# Computed mutations in a nanobody against the cobalamin biosynthesis protein CbiX

The target is the cobalamin biosynthesis protein CbiX from an unclassified member of Candidatus Riflebacteria.

Target sequence: MTTATYSLLVFHGSARETAGNAATSFADKLRSANCQRDFSICFLRGAEPVLDKAIATVIADGHKKLRLIPLFLLPGSHTSEEIPAIVERFRKENPAVEFEVCECLVHSPQFVDFVADQITRD

Starting nanobody, numbered sequentially along the chain: QVQLQESGGGLVQAGGSLRLSCAASGRTFSIKVVGWFRQAPGKEREFVATVYLNFNFSVYADFVKGRFTLSRDNAKNMVYLQMNSLKPEDTAVYYCGAMKRVIISISEGKYDYWGQGTQVTVSS

In silico complex, binder last:
């Protein structure tokens, strides 16, 4: 449905097949966890679809609200500069589409809770 | 829960400079984006510049043409707008606004909080 938020899970990407397989396996686990909203995966480099193409496809499919979820632990040039710049280009070209860019995982309270649980569990 | 206060406005001659400040107080940890807008008499509020606080990324309106620069002091919860080479057409009330989510946008409608504004007057 084109009225709900569509999510793009953004991996860094790697030419290594094992990294691509891990990303696909993670997406399959999310689908099995009964996520009620549409999402797909993409990569900054090294695997398809690349972020630019993934955004263009989702817009062409008629989605008006996109949420980019960087699956990166720490901020770096990709999350701090490259991803926002790509999104700004699409915003200029597509003024009717809302773009949200999530922060890296270390900024997530839920991720902090997960790590704290690992530290403190028996 | 968030309050914003602009300062640093005033009267300046064309070609001069001013530095505007946006001070945030209250639940400032929730602020993700700070933007500057301006409004001249009889006109709608227009976008000037936005900084995405946990990113190394800013967007400037085309009319800025390198004359204005955003900077920040996160420890003090301050965002600054350095305005150089000021022109009479820059005369306006300048407002800072803030967002709780990182929406990549130049639209004032995406902002959750606003300051009361500071007057900038540029004489010819």
């Amino acid at each position: 449905m084109t009225t709900a938020t569509y999510s793009l899970l953004v991996f860094h990407g790697s030419a290594r097949e094992t990294a691509g397989n891990a990303a696909t396996s993670f997406a399959d686990k999310l689908r099995s966890a009964n996520c009620q909203r549409d999402f797909s995966i993409c990569f900054l480099r090294g695997a398809e679809p690349v972020l630019d193409k993934a955004i263009a496809t989702v817009i062409a499919d008629g989605h008006k609200k996109l949420r980019l979820i960087p699956l990166f632990l720490l901020p770096g040039s990709h999350t701090s500069e490259e991803i926002p710049a790509i999104v700004e280009r699409f915003r200029k070209e597509n003024p009717a589409v809302e773009f949200e860019v999530c922060e890296c995982l270390v900024h997530s309270p839920q991720f902090v809770d997960f790590v704290a649980d690992q530290i403190t569990r028996d | 829960q968030v309050q914003l206060q602009e300062s640093g406005g005033g009267l300046v001659q064309a070609g001069g400079s001013l530095r505007l400040s946006c001070a945030a107080s209250g639940r400032t940890f929730s602020i993700k984006v700070v933007g500057w807008f301006r409004q001249a008499p009889g006109k709608e509020r227009e976008f000037v510049a936005t900084v995405y606080l946990n990113f190394n990324f800013s967007v400037y309106a085309d009319f800025v043409k390198g004359r204005f620069t955003l900077s920040r002091d996160n420890a003090k919860n301050m965002v600054y707008l350095q305005m150089n080479s000021l022109k009479p057409e820059d005369t306006a009330v300048y407002y800072c606004g803030a967002m709780k989510r990182v929406i990549i946008s130049i639209s004032e409608g995406k902002y959750d909080y606003w300051g009361q504004g500071t007057q900038v007057t540029v004489s010819s």

Every structure described here, and every gain, loss or neutral effect, is a computational estimate and not a measurement.

## F57→G

The first design makes the mutation F57→G in CDR2, and by the model it is far less likely to bind than the starting nanobody, which remains the running best. In the starting design, the F57 ring packs against P84, A85 and E88 on a helix of the target. G57 has no reliably modelled position against the target, and those contacts go. The likely reason is size: glycine has no side chain with which to cover this partly nonpolar patch.

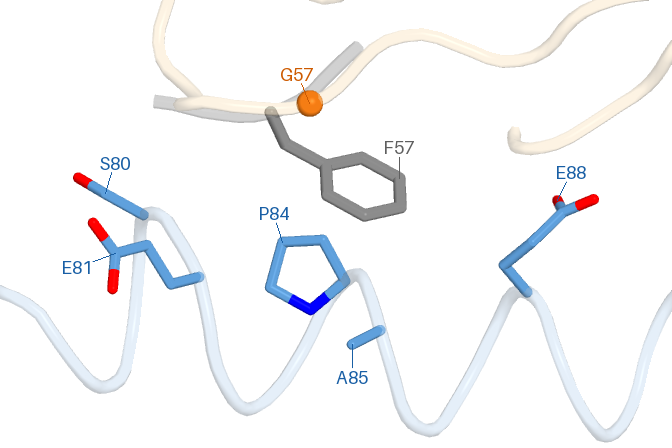
Close-up of F57→G, with the old side chain in gray, the new residue in orange and target residues S80, E81, P84, A85 and E88 in blue. Dashes in these pictures mark polar contacts in a single prediction; only those that persist from model to model count as bonds in the text.

## I103→T

I103→T changes a CDR3 residue, and computed binding goes down sharply; the mutation is not kept. I103 packs on the target's E98, in a strand. T103 makes only marginal contact with E98, F99 and E100. Nearby, the binder's R101 also loses its salt bridge with target E100. Threonine is smaller and more polar than isoleucine, which probably leaves less nonpolar surface to lie against the strand.

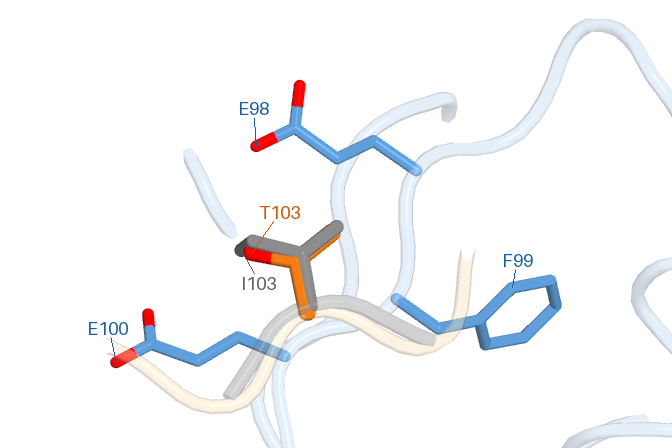
Close-up of I103→T with target residues E98, F99 and E100.

## V59→G + K110→R

This design joins V59→G in CDR2 to K110→R in CDR3. The pair is much less likely to bind, by the model, and the running best stays the starting nanobody. V59 packs on target E88, whereas G59 has no lasting contact with the target. R110 keeps the salt bridge that K110 forms with target E98 and packs on that residue as well. Elsewhere, the binder's I104 no longer packs on E88. The lost contacts lie around E88, not E98, which makes the glycine the likelier source of the harm, but the two mutations are not tested apart.

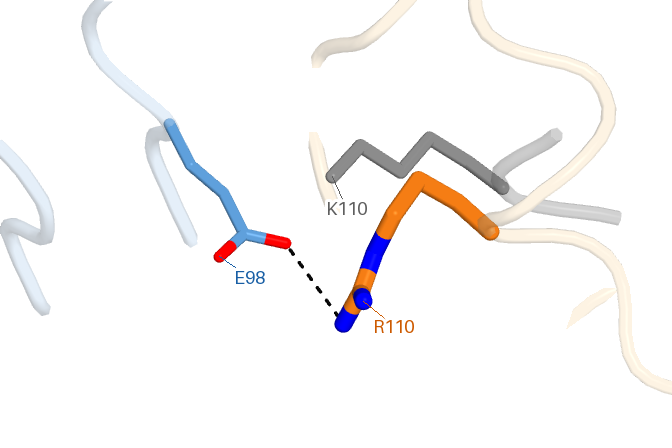
Close-up of K110→R with target residue E98.

## V59→T

With V59→T alone, computed binding goes up, a plain improvement. This design becomes the running best, and T59 is carried forward. Both V59 and T59 pack on the target's E88, so the listed contacts do not explain the gain. One possibility is that threonine, similar in size to valine but more polar, is better suited to sitting beside a charged glutamate.

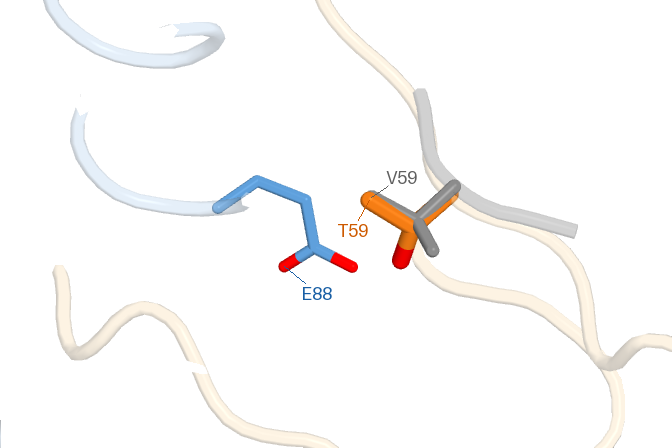
Close-up of V59→T with target residue E88.

## R101→K

R101→K, in CDR3, leaves computed binding about where it was, and the running best keeps R101. The arginine forms a salt bridge with target E100 while lying close to target R67, which carries the same charge. K101 still sits near R67, but its salt bridge with E100 is absent from the model. That loss might be expected to cost something. Perhaps the positive charge, which lysine retains near an acidic residue, matters more than the exact contact.

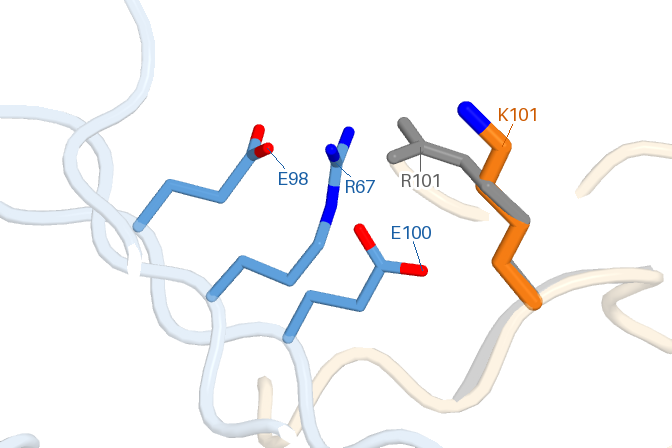
Close-up of R101→K with target residues R67, E98 and E100.

## F55→V

F55→V shortens a CDR2 side chain, and the design is far less likely to bind, by the model. F55 stays in the running best. Its ring touches five target residues: T79, S80, P84, V101 and E103. V55 reaches only S80 and P84. Valine is nonpolar too, so the problem is probably its smaller size, which leaves much of this surface uncovered.

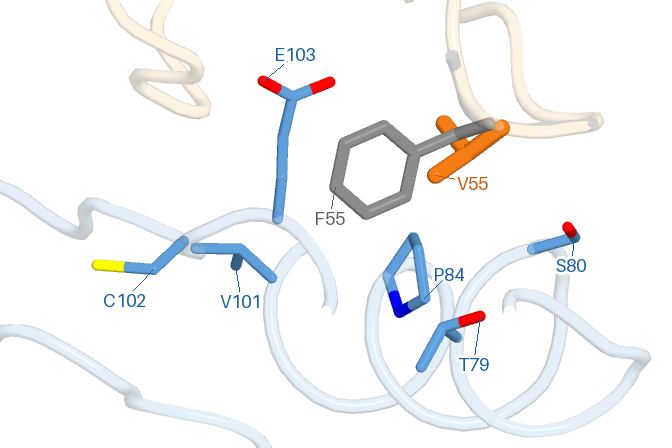
Close-up of F55→V with target residues T79, S80, P84, V101, C102 and E103.

## S105→G + I106→F

Two neighboring CDR3 residues change here, S105→G and I106→F, and computed binding falls by a large margin. Neither mutation is kept. S105 has only slight contact with target R91, and so does G105. I106 packs on the same arginine, as does F106. The contacts therefore do not account for the drop. Added backbone flexibility from glycine, or the bulk of the phenylalanine, could be involved, but the paired design cannot tell them apart.

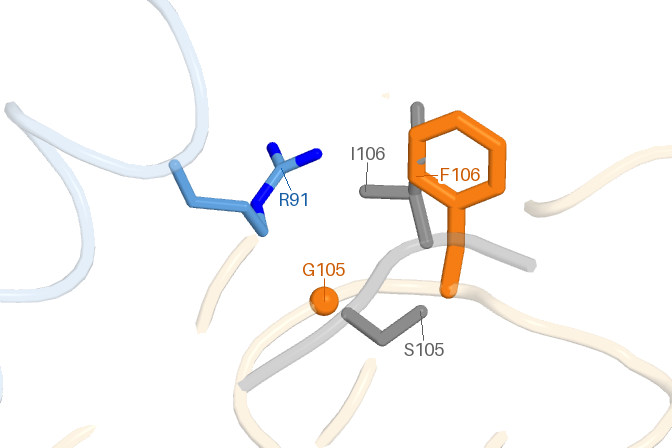
Close-up of I106→F and S105→G with target residue R91.

## N54→L + F55→V

N54→L is combined with F55→V, both in CDR2. The model makes this design much less likely to bind than the running best, which is unchanged. N54 hydrogen-bonds to target E103 and packs on it. L54 still packs on E103 and adds H107, but leucine's nonpolar side chain cannot make the hydrogen bond. V55 keeps only S80 from the five residues that F55 covers. The binder's R101 now packs on E100, with no rescue of the prediction. F55→V is already very harmful alone, so the share due to N54→L remains unknown.

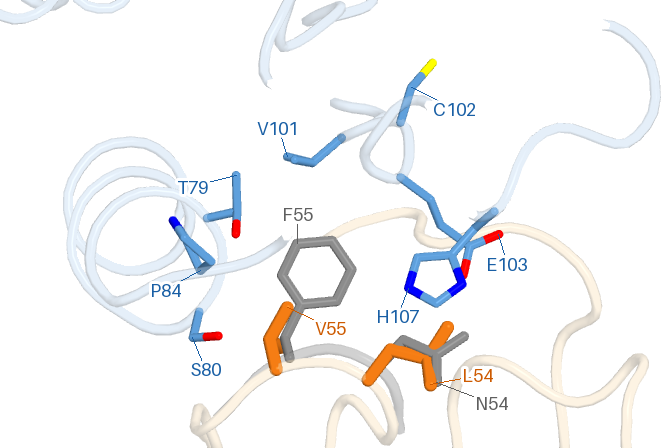
Close-up of F55→V and N54→L with target residues T79, S80, P84, V101, C102, E103 and H107.

## V102→F

For V102→F in CDR3, computed binding goes down, though less severely than in the worst designs, and V102 is retained. The backbone hydrogen bonds between residue 102 and target V101 survive the mutation. The side chain, however, stops packing on V101 and packs on E103 instead, while the binder's K32 loses its own packing on E103. The larger ring may simply be too big for the place that valine occupies.

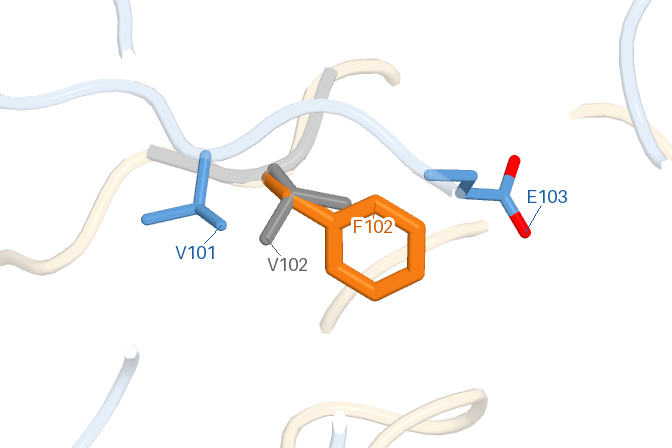
Close-up of V102→F with target residues V101 and E103.

## R101→Y

R101→Y returns to the CDR3 arginine, and this time the design is far less likely to bind, by the model. It is set aside. The salt bridge with target E100 disappears, and Y101 has only faint contact with that residue. The binder's F55 also stops packing on E103. Tyrosine is large but uncharged, so size without positive charge seems a poor substitute here, in line with the neutral result for lysine.

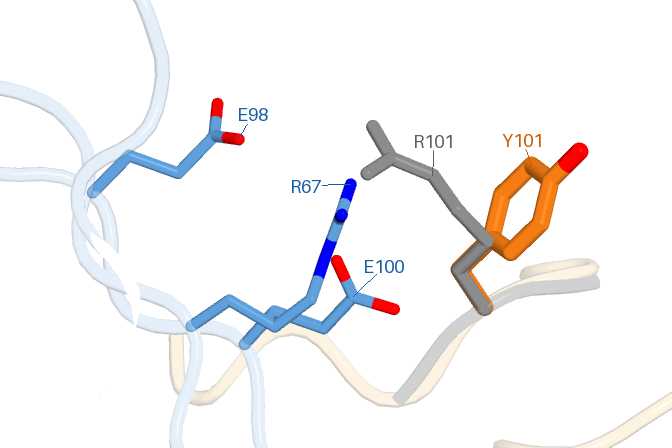
Close-up of R101→Y with target residues R67, E98 and E100.

## F55→N + F57→M

Both CDR2 phenylalanines are replaced, F55→N with F57→M, and computed binding drops steeply; the running best keeps both rings. F55 covers T79, S80, P84, V101 and E103 of the target, and F57 covers P84, A85 and E88. Neither N55 nor M57 is placed with confidence in the model, so both sets of contacts are lost. Loss of the two aromatic rings is a reasonable explanation, but the design does not show how much each contributes.

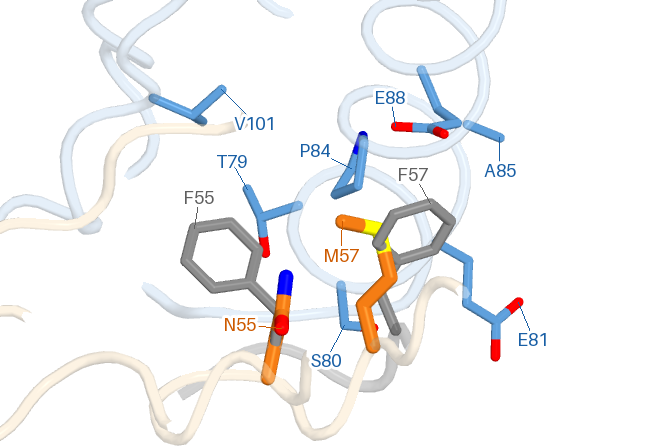
Close-up of F55→N and F57→M with target residues T79, S80, E81, P84, A85, E88 and V101.

## F55→I + I103→H

F55→I in CDR2 comes together with I103→H in CDR3. This design is much less likely to bind, by the model, and is not carried forward. I55 packs on target S80 and P84 but misses T79, V101 and E103, much as valine does. H103 exchanges the packing of I103 on E98 for packing on E100. Isoleucine is nonpolar but lacks the breadth of a phenylalanine ring, which may explain part of the loss; the effect of the histidine is not isolated.

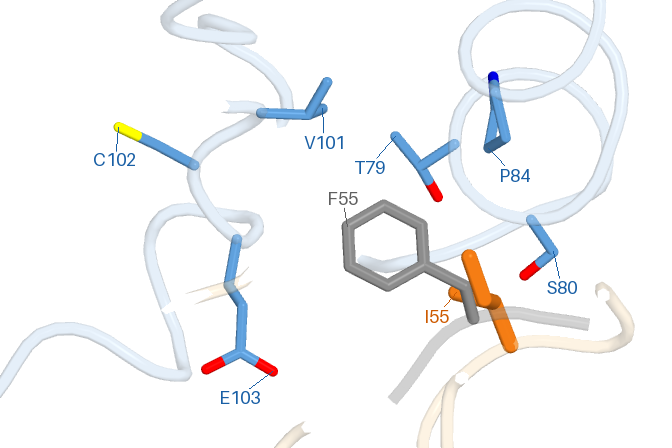
Close-up of F55→I with target residues T79, S80, P84, V101, C102 and E103.

## F55→Y

F55→Y keeps an aromatic ring at this position, yet computed binding still goes down, plainly but not drastically. F55 remains. Y55 packs on target S80, P84, V101 and E103, losing only T79, and its side chain gains hydrogen bonds to the backbone of V101 and C102. The binder's R101 also picks up packing on E100. On contacts alone this looks at least as good as before, so they do not explain the result. A cost for burying the added polar hydroxyl is one possibility.

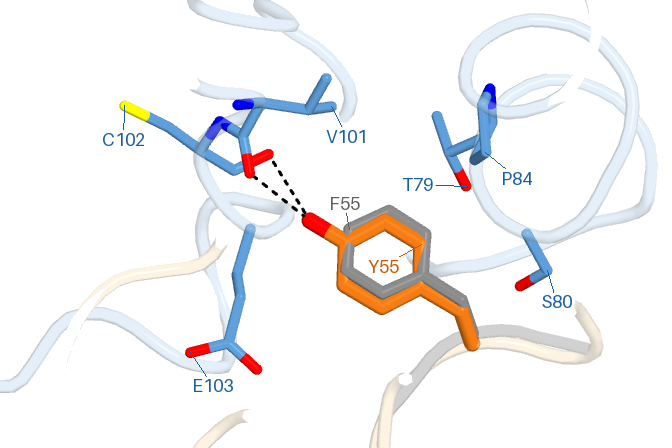
Close-up of F55→Y with target residues T79, S80, P84, V101, C102 and E103.

## R101→N

R101→N gives a large fall in computed binding, and the arginine stays. Its salt bridge with target E100 is gone, and N101 has little contact with E100. The binder's I103 gains packing on E100, which does not compensate. Asparagine is polar but shorter and uncharged, so polarity alone does not appear to replace the positive charge.

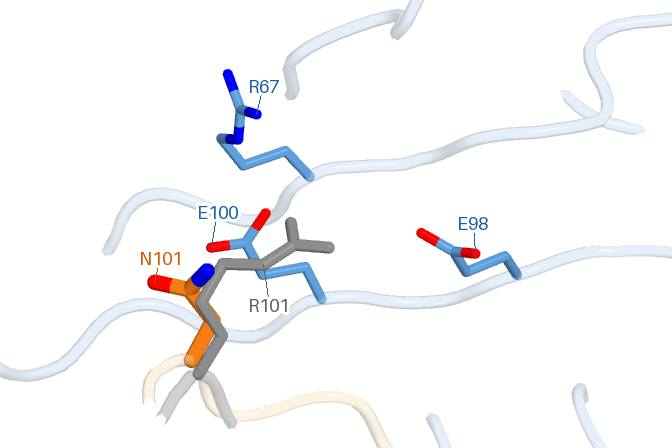
Close-up of R101→N with target residues R67, E98 and E100.

## I104→N

I104→N, in CDR3, is far less likely to bind, by the model, and the running best is unchanged. I104 packs on target V87, E88 and V101, and its backbone hydrogen-bonds with the backbone of F99. N104 has no dependable position in the model, so none of these contacts can be counted on. A polar side chain is probably a poor match for a site lined by two valines.

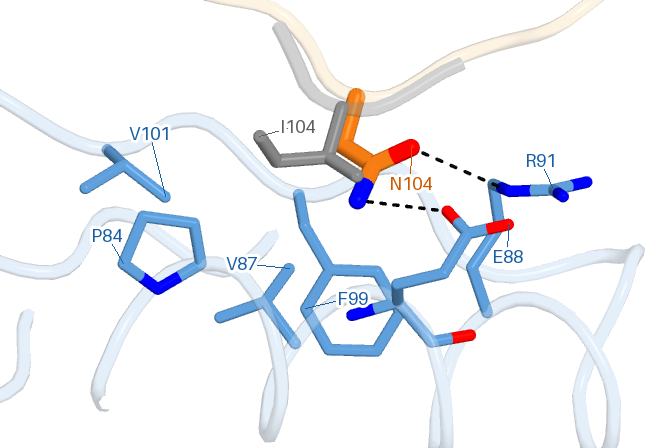
Close-up of I104→N with target residues P84, V87, E88, R91, F99 and V101.

## I103→F + S105→T

This design pairs I103→F with S105→T, both in CDR3, and computed binding goes up, again a plain gain. It replaces the running best, with both mutations kept alongside T59. I103 packs on target E98 alone; F103 packs on E98 and E100. T105, like S105, has only slight contact with target R91. The broader nonpolar surface of phenylalanine probably helps, although the pairing leaves open a contribution from threonine.

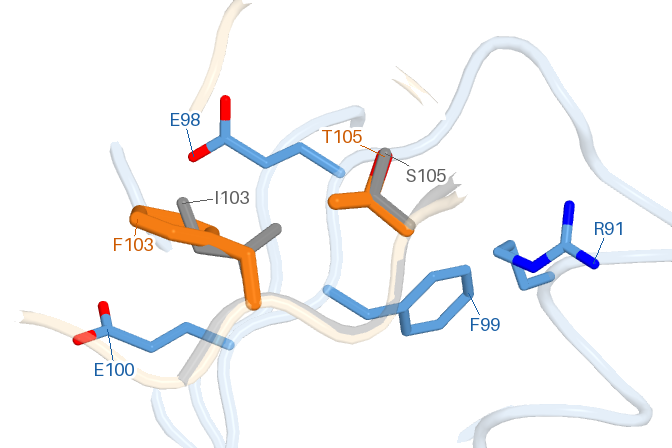
Close-up of I103→F and S105→T with target residues R91, E98, F99 and E100.

## The final design

The overall best design carries V59→T, I103→F and S105→T, and is predicted to bind better than the starting nanobody.

Final sequence: QVQLQESGGGLVQAGGSLRLSCAASGRTFSIKVVGWFRQAPGKEREFVATVYLNFNFSTYADFVKGRFTLSRDNAKNMVYLQMNSLKPEDTAVYYCGAMKRVFITISEGKYDYWGQGTQVTVSS

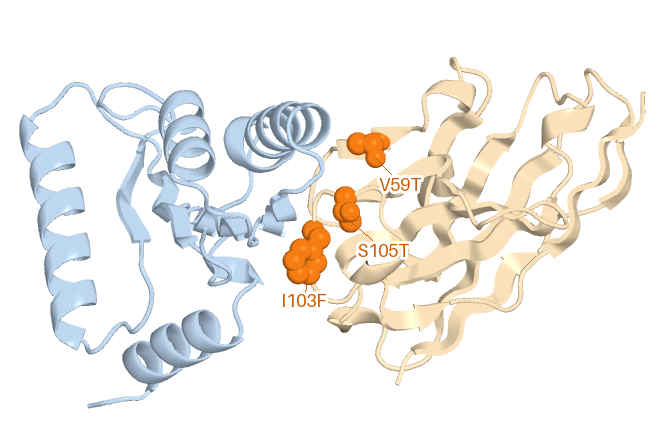
The whole final complex, with the target in pale blue, the binder in pale orange and the side chains that differ from the start as orange spheres.

## What this target wants from a binder

The predictions favor a binder that covers the target's helix around T79 to E88 with aromatic side chains and meets the acidic strand at E98 and E100 with nonpolar bulk and positive charge. At position 55, phenylalanine is preferred: valine is far worse, and even tyrosine is worse. Position 57 also favors phenylalanine over glycine; methionine fails only in company with F55→N, so its own effect is uncertain. Position 59 favors threonine over valine, beside E88.

In CDR3, position 101 calls for a positive charge, with arginine and lysine about equal and tyrosine and asparagine far worse. Position 102 favors compact valine over phenylalanine. Position 103 does poorly with threonine and appears to welcome phenylalanine, though that gain is shared with S105→T. Position 104 favors nonpolar isoleucine over asparagine.

Other contacts are worth keeping, with less evidence. K32 and N54 both engage E103, N56 engages S80 and E81, and K110 pairs with E98, but none of these positions is tested by itself. The predictions advise against trimming the CDR2 rings, removing the charge at 101, or putting small or polar residues at the nonpolar CDR3 contacts. They also show that a fuller set of contacts does not guarantee a better prediction, as F55→Y illustrates.